# Replacements in a nanobody directed at a bacterial toxin

The target is a toxin from an uncultured bacterium.

Target sequence: MKYLDWDEKKNQKLISERGISFEEIKVAMESGKILDNFDHSNQTHYPGQKIMAVEINGYVYLVPYVEEKKKYFLKTIIPSRKATKKYLRR

Starting nanobody, numbered sequentially along the chain: DVQLQESGGGLVQAGGSLRLSCAASGSISSFGRVGWWRQAPGKEREFVARIPSEGNTELADSVKGRFTISIDSAENTLALQMNRLKPEDTAVYYCFAQDDDSYWGQGTQVTVSS

Computed backbone of the complex, before any changes:
């Protein structure tokens, strides 16, 4: 897996507002909890962005990211009831 | 809209115990995760404990062995049992729940005197 990177100001905002961090996503990815990986459907507005569906302890998070030569740059973390139902059949 | 209300905070001597409770207007077991965070003056909000939808409860290293988190499904409440309290545990404690959105309570003050 390529090196993971992110904007630390965004990470702190995610922690304070959503109680979730890019470090948690990193641990889940390293533990093999990536459930799906797909291109963003709107490539006109989000060129080169992909989305990972990541499971953390029975719940699914959508993680938009950009793939670069040496790294994945994570953009945000979106908790998703819809993705939880889709991927975990709940 | 989900409403979370904490109770049980107060002033306690170092070495003492407190039990915090969080009442939820929606079913607390329906969230992807529920938990407690705290914020001391001049510091950022920090993680204390949480219960995920599946798997083990999680506690911050600084509170392992002293704090216990639990859900009472019959009362629809989240609890935080805090034992062997230290002055550095002084903070406002916030109940937290998450599904598509993140919900925070208004907080309850815990003050640990030496």

All structures and binding effects described here are predicted by computation and have not been measured.

## Design 1: R50G + S53N

R50G + S53N gives a large predicted loss against the starting nanobody, which remains the template, meaning the best design so far. In CDR2, Arg50 forms a salt bridge with target Glu24, and Ser53 hydrogen-bonds to target Arg90. The variant cannot be placed reliably, but glycine necessarily forfeits the salt bridge, a plausible cost.

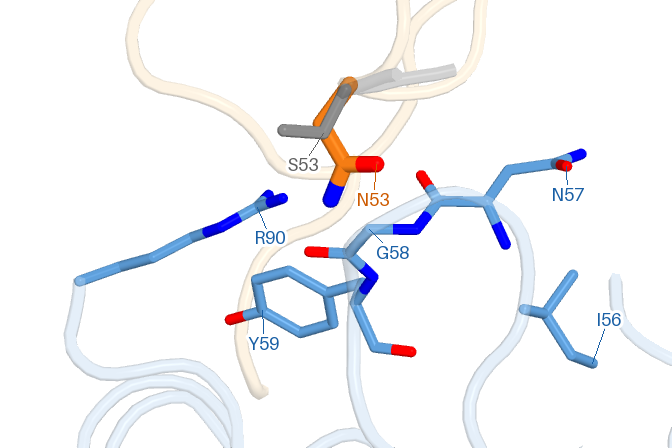
S53N, overlaid on the template pose near target Asn57, Tyr59 and Arg90, with the old side chain gray, the new one orange and target residues blue. Only one of the repeated predictions is pictured each time, with dashes for its possible hydrogen bonds; the description keeps to bonds found in a majority of the models.

## Design 2: R33I + P52I

With R33I + P52I, predicted binding is much weaker. Arg33 in CDR1 pairs with target Glu24 and hydrogen-bonds to Tyr61 and the Gly19 backbone, while Pro52 in CDR2 rests against target Asn57. No dependable pose emerges, although an isoleucine side chain could supply none of arginine's polar interactions.

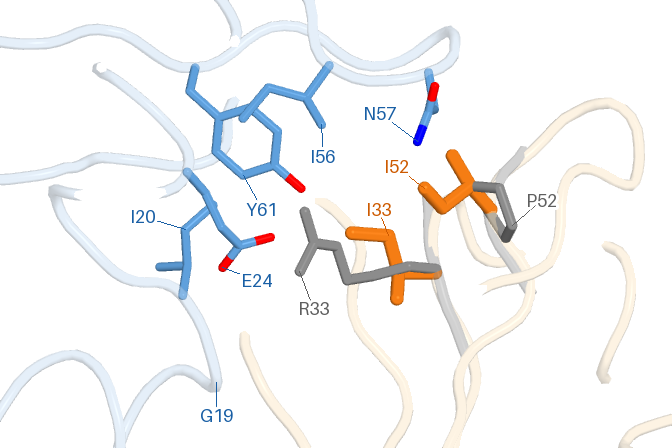
R33I + P52I on the template pose, with target Gly19, Glu24, Asn57 and Tyr61.

## Design 3: F96Y + D99W

The F96Y + D99W variant is a poorer predicted binder. In the template's CDR3, Phe96 lies against target Arg18 and Gly19, and Asp99 forms a salt bridge with target Arg81. The new arrangement is uncertain, so either the added hydroxyl or the exchange of a charge for a bulky indole could be responsible.

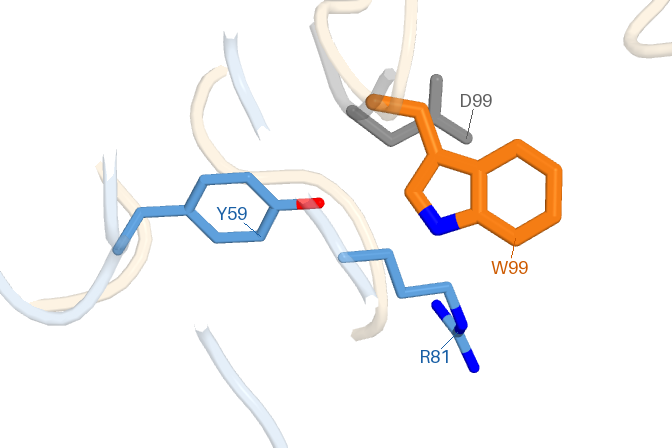
D99W beside target Tyr59 and Arg81.

## Design 4: S102A

S102A alone is predicted to destabilize the complex greatly. Ser102 in CDR3 touches target Arg18 and hydrogen-bonds to its backbone. Alanine lacks the hydroxyl, which may matter in this template, but without a trustworthy pose the size of the loss is unexplained.

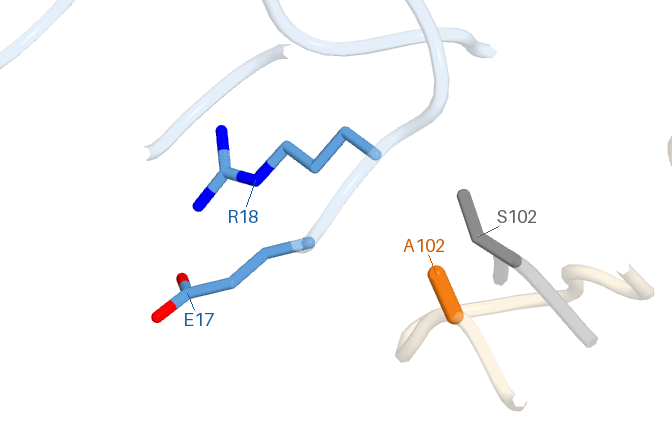
S102A near target Glu17 and Arg18.

## Design 5: D99Q + D100F

A large predicted loss follows D99Q + D100F. Both CDR3 aspartates engage target Arg81, Asp99 through its charge and Asp100 through a hydrogen bond to the backbone. The variant's position is unresolved, but removing two negative charges beside an arginine probably costs attraction.

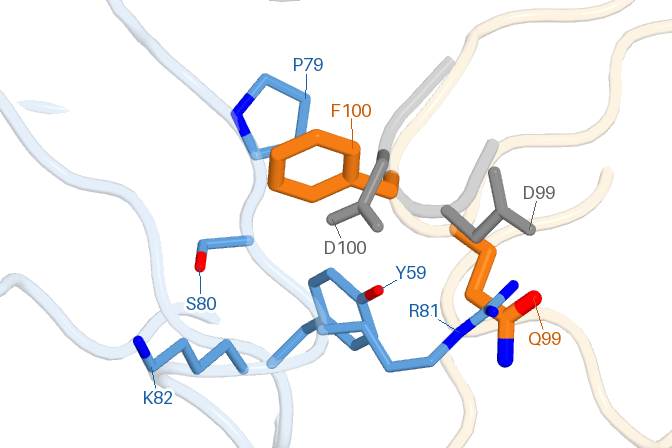
D99Q + D100F on the template pose, around target Pro79, Ser80, Arg81 and Lys82.

## Design 6: G32L + F96H

G32L + F96H makes a much poorer predicted binder. Gly32 in CDR1 only grazes target Tyr59, and Phe96 covers target Arg18 and Gly19. Leucine may strain the loop, or the smaller, more polar histidine may pack less well; the model is too uncertain to tell.

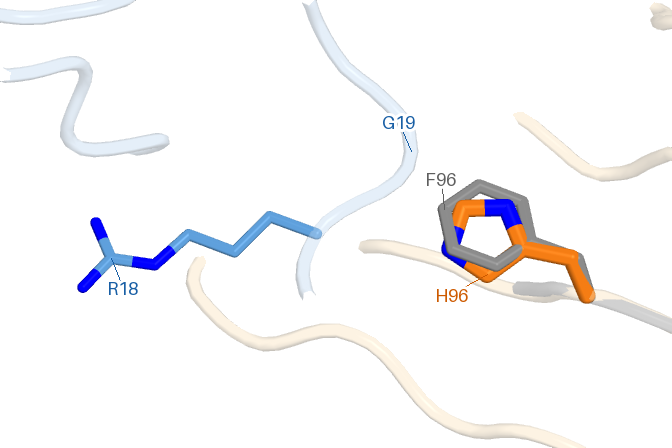
F96H on the template pose, facing target Arg18 and Gly19.

## Design 7: E54N + S102A

Predicted binding is weaker with E54N + S102A, and the pose is unreliable. Glu54 in CDR2 forms a salt bridge with target Arg90 and a backbone hydrogen bond with Asn57, but lies near the like-charged target Glu55. Asparagine gives up both attraction and repulsion. The contacts do not explain why this pair fares less badly than S102A alone.

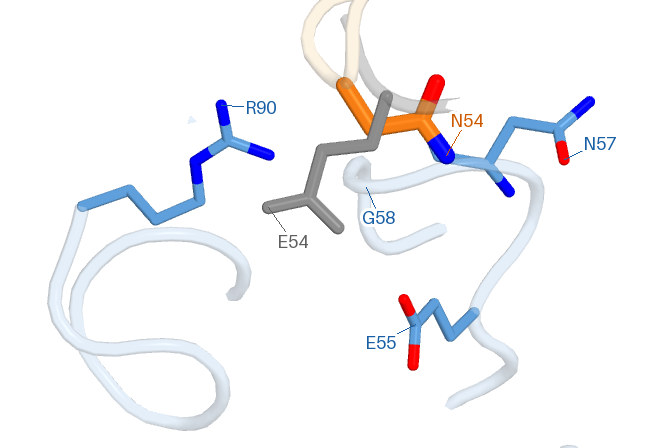
E54N among target Glu55, Asn57, Gly58 and Arg90.

## Design 8: F96H + Q98F

F96H + Q98F is predicted to destabilize the complex severely. Gln98 in CDR3 hydrogen-bonds to target Tyr61 and the Arg18 backbone and touches Pro79. A rigid phenyl ring may fit poorly here, but no clear pose is found, and histidine at 96 could equally account for the loss.

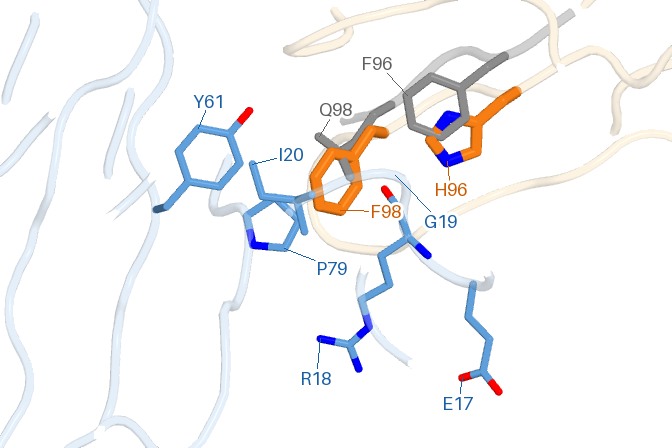
F96H + Q98F with target Arg18, Gly19, Tyr61 and Pro79.

## Design 9: S53T + E54Y

For S53T + E54Y, the predicted loss is large. Ser53 and Glu54 both engage target Arg90 in the template. Threonine keeps a hydroxyl but adds a branch, while tyrosine trades charge for bulk. Either could disturb CDR2, though the variant's contacts remain undetermined.

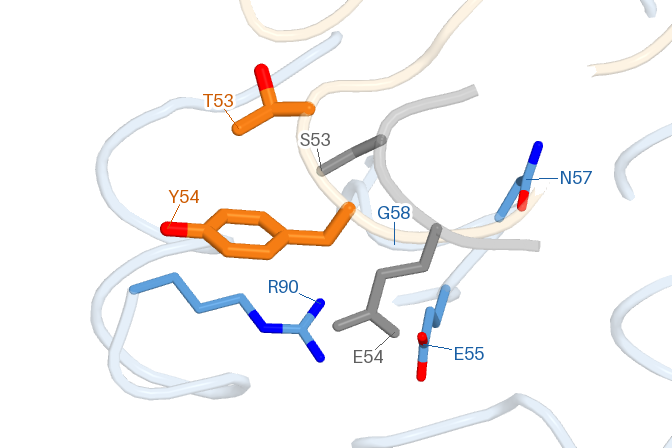
S53T + E54Y near target Glu55, Asn57 and Arg90.

## Design 10: E54N

On its own, E54N gives a predicted loss. Although the variant has no reliable placement, this suggests that in the present template the salt bridge to target Arg90 is worth more than relief from repulsion by target Glu55.

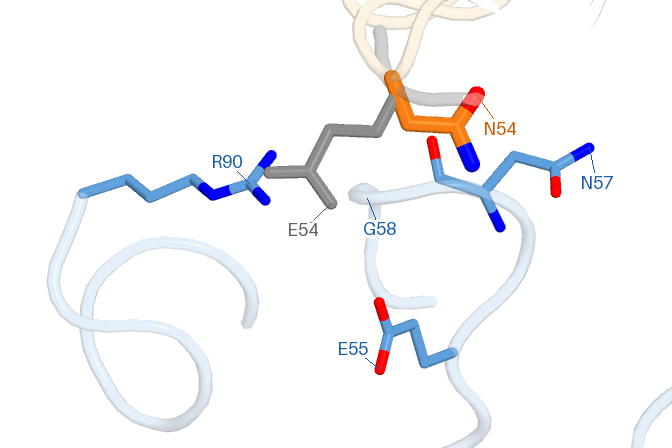
E54N on the template pose, with target Glu55, Asn57 and Arg90.

## Design 11: G32D + S102G

Predicted binding is far weaker for G32D + S102G. Aspartate introduces a charge where glycine scarcely meets target Tyr59, and glycine at 102 removes the side chain lying against target Arg18. With the binding geometry undefined, these effects cannot be separated.

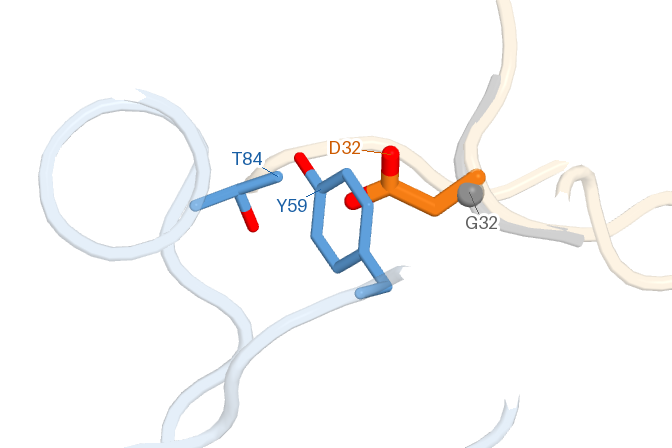
G32D on the template pose, near target Tyr59 and Thr84.

## Design 12: R33S + E54K

R33S + E54K yields a far poorer predicted binder, with no settled pose. Serine is too short and lacks the charge to reproduce Arg33's links to target Gly19, Glu24 and Tyr61. Lysine reverses the charge facing target Arg90, so the pair presumably forfeits both salt bridges.

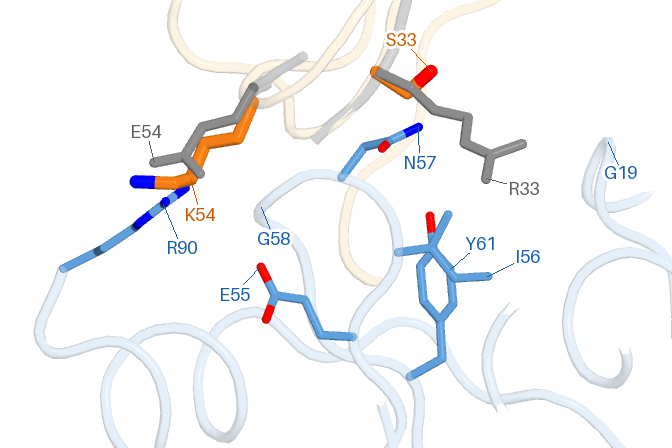
R33S + E54K with target Gly19, Glu55, Tyr61 and Arg90.

## Design 13: P52Y + Q98L

P52Y + Q98L brings a large predicted gain and becomes the template. Tyr52 packs against target Asn57, as proline did. Leu98 gives up glutamine's hydrogen bonds and instead lies against target Arg18 and Pro79.

Elsewhere, binder Arg33 gains contact with target Ile20, and binder Glu54 with target Asn57, whose hydrogen-bonding partner switches from binder Glu58 to Asn56. Better packing plausibly outweighs the lost bonds, but neither replacement can be credited alone.

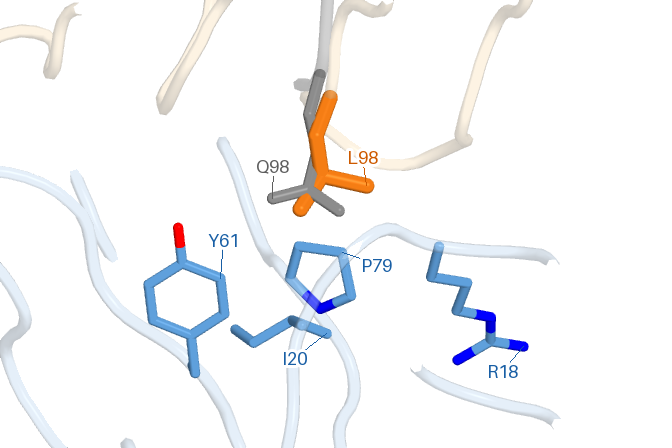
Q98L among target Arg18, Ile20, Tyr61 and Pro79.

## Design 14: R33A + S102K

Against the new template, R33A + S102K gives a large predicted loss and no credible pose. Alanine removes Arg33's polar network. Ser102 now hydrogen-bonds to the target's Glu17 backbone and still touches Arg18, where lysine would bring like charges together.

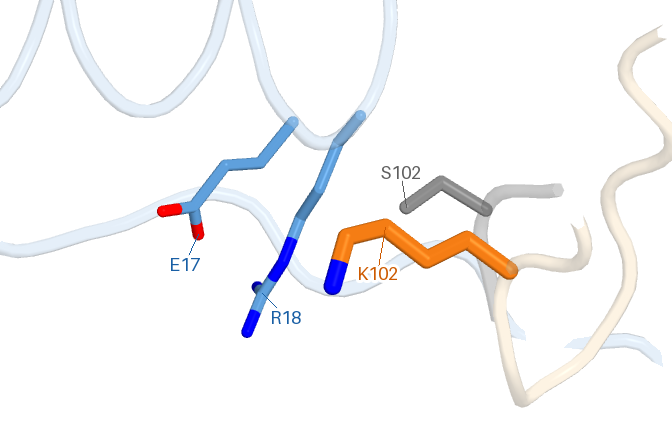
S102K beside target Glu17 and Arg18.

## Design 15: S53L + S102A

Predicted binding is stronger with S53L + S102A, and both replacements are carried forward. Ser53, which in this template hydrogen-bonds to the backbone of target Asn57 and Gly58, gives way to a leucine packed against target Tyr59. Ala102 loses the bond to target Glu17 but keeps contact with Arg18.

Leucine against an aromatic ring is a plausible source of gain, though it is not tested alone. The earlier large loss with S102A suggests that tolerance of alanine depends on the surrounding residues.

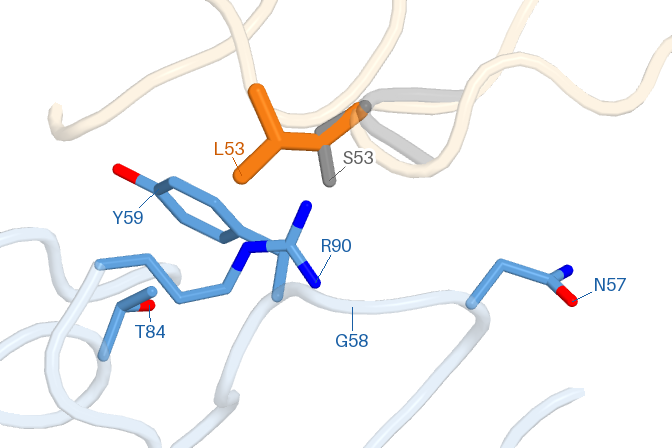
S53L near target Asn57, Gly58 and Tyr59.

## Design 16: R33K

R33K is predicted to destabilize the complex greatly. Lysine retains the salt bridge with target Glu24, the hydrogen bond to the Gly19 backbone and the contact with Ile20, but loses the hydrogen bond to Tyr61. Positive charge therefore seems insufficient: arginine's broad guanidinium group can apparently serve more partners at once than a single amine.

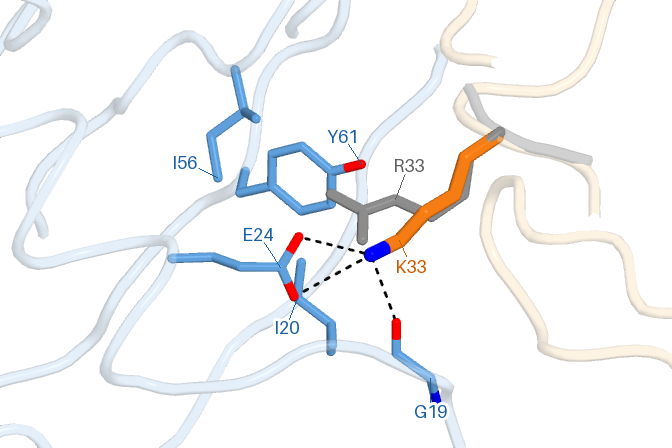
R33K with target Gly19, Ile20, Glu24 and Tyr61.

## Design 17: E54N

E54N now makes a better predicted binder and is retained. In this template, Glu54 no longer pairs with target Arg90 but still sits near target Glu55. Asn54 removes that repulsion, keeps the backbone bond to target Asn57 and adds another hydrogen bond to it. Binder Leu53 gains contact with target Gly58, while binder Asn56 loses its packing against Asn57.

The contrast with design 10 probably arises because the glutamate's charge has lost its partner, leaving little to sacrifice.

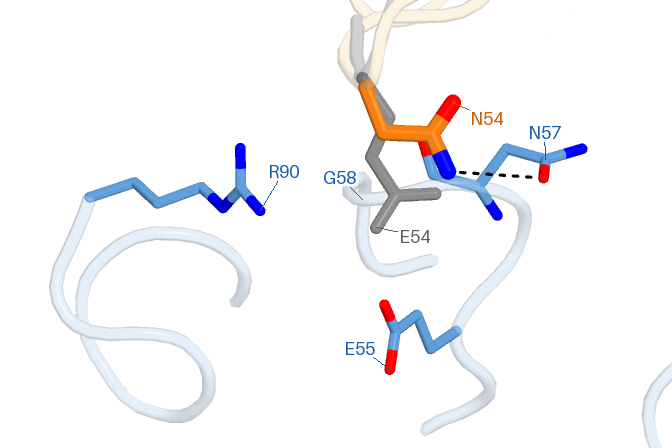
E54N beside target Glu55, Asn57, Gly58 and Arg90.

## P52Y + S53L + E54N + Q98L + S102A

Design 17 is the best overall, with a confidently modelled interface and much stronger predicted binding than the starting nanobody.

Final sequence: DVQLQESGGGLVQAGGSLRLSCAASGSISSFGRVGWWRQAPGKEREFVARIYLNGNTELADSVKGRFTISIDSAENTLALQMNRLKPEDTAVYYCFALDDDAYWGQGTQVTVSS

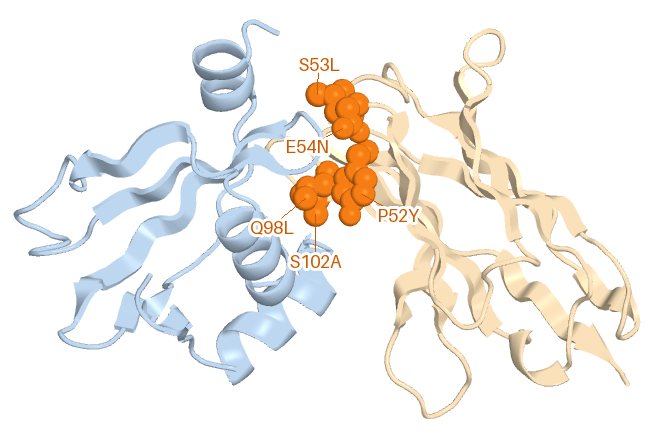
The final complex, with the target pale blue, the binder pale orange and side chains that differ from the start as orange spheres.

## What the target wants from a binder

The predictions favor arginine at binder position 33, linking target Gly19, Ile20, Glu24 and Tyr61. Arg50 also pairs with target Glu24, while Asp99 and Asp100 engage target Arg81, although these three are only replaced in combinations.

Around these polar anchors, the models favor hydrophobic packing: Phe96 on target Arg18 and Gly19, Leu98 on Pro79, Tyr52 on Asn57, and Leu53 on Gly58 and Tyr59. Framework Trp37 and Trp104, never varied, cover target Ile15, Gly19 and Glu17. A neutral amide at 54 suits target Asn57 once the Arg90 salt bridge is absent, and alanine at 102 is accommodated in the later templates.

The predictions argue against replacing Arg33, even with lysine. Less directly, they disfavor removing the charges at 50, 99 and 100, enlarging Gly32 or substituting Phe96. Replacements at 54 and 102 are best judged against the current template, since their predicted effects appear to depend on the rest of the interface.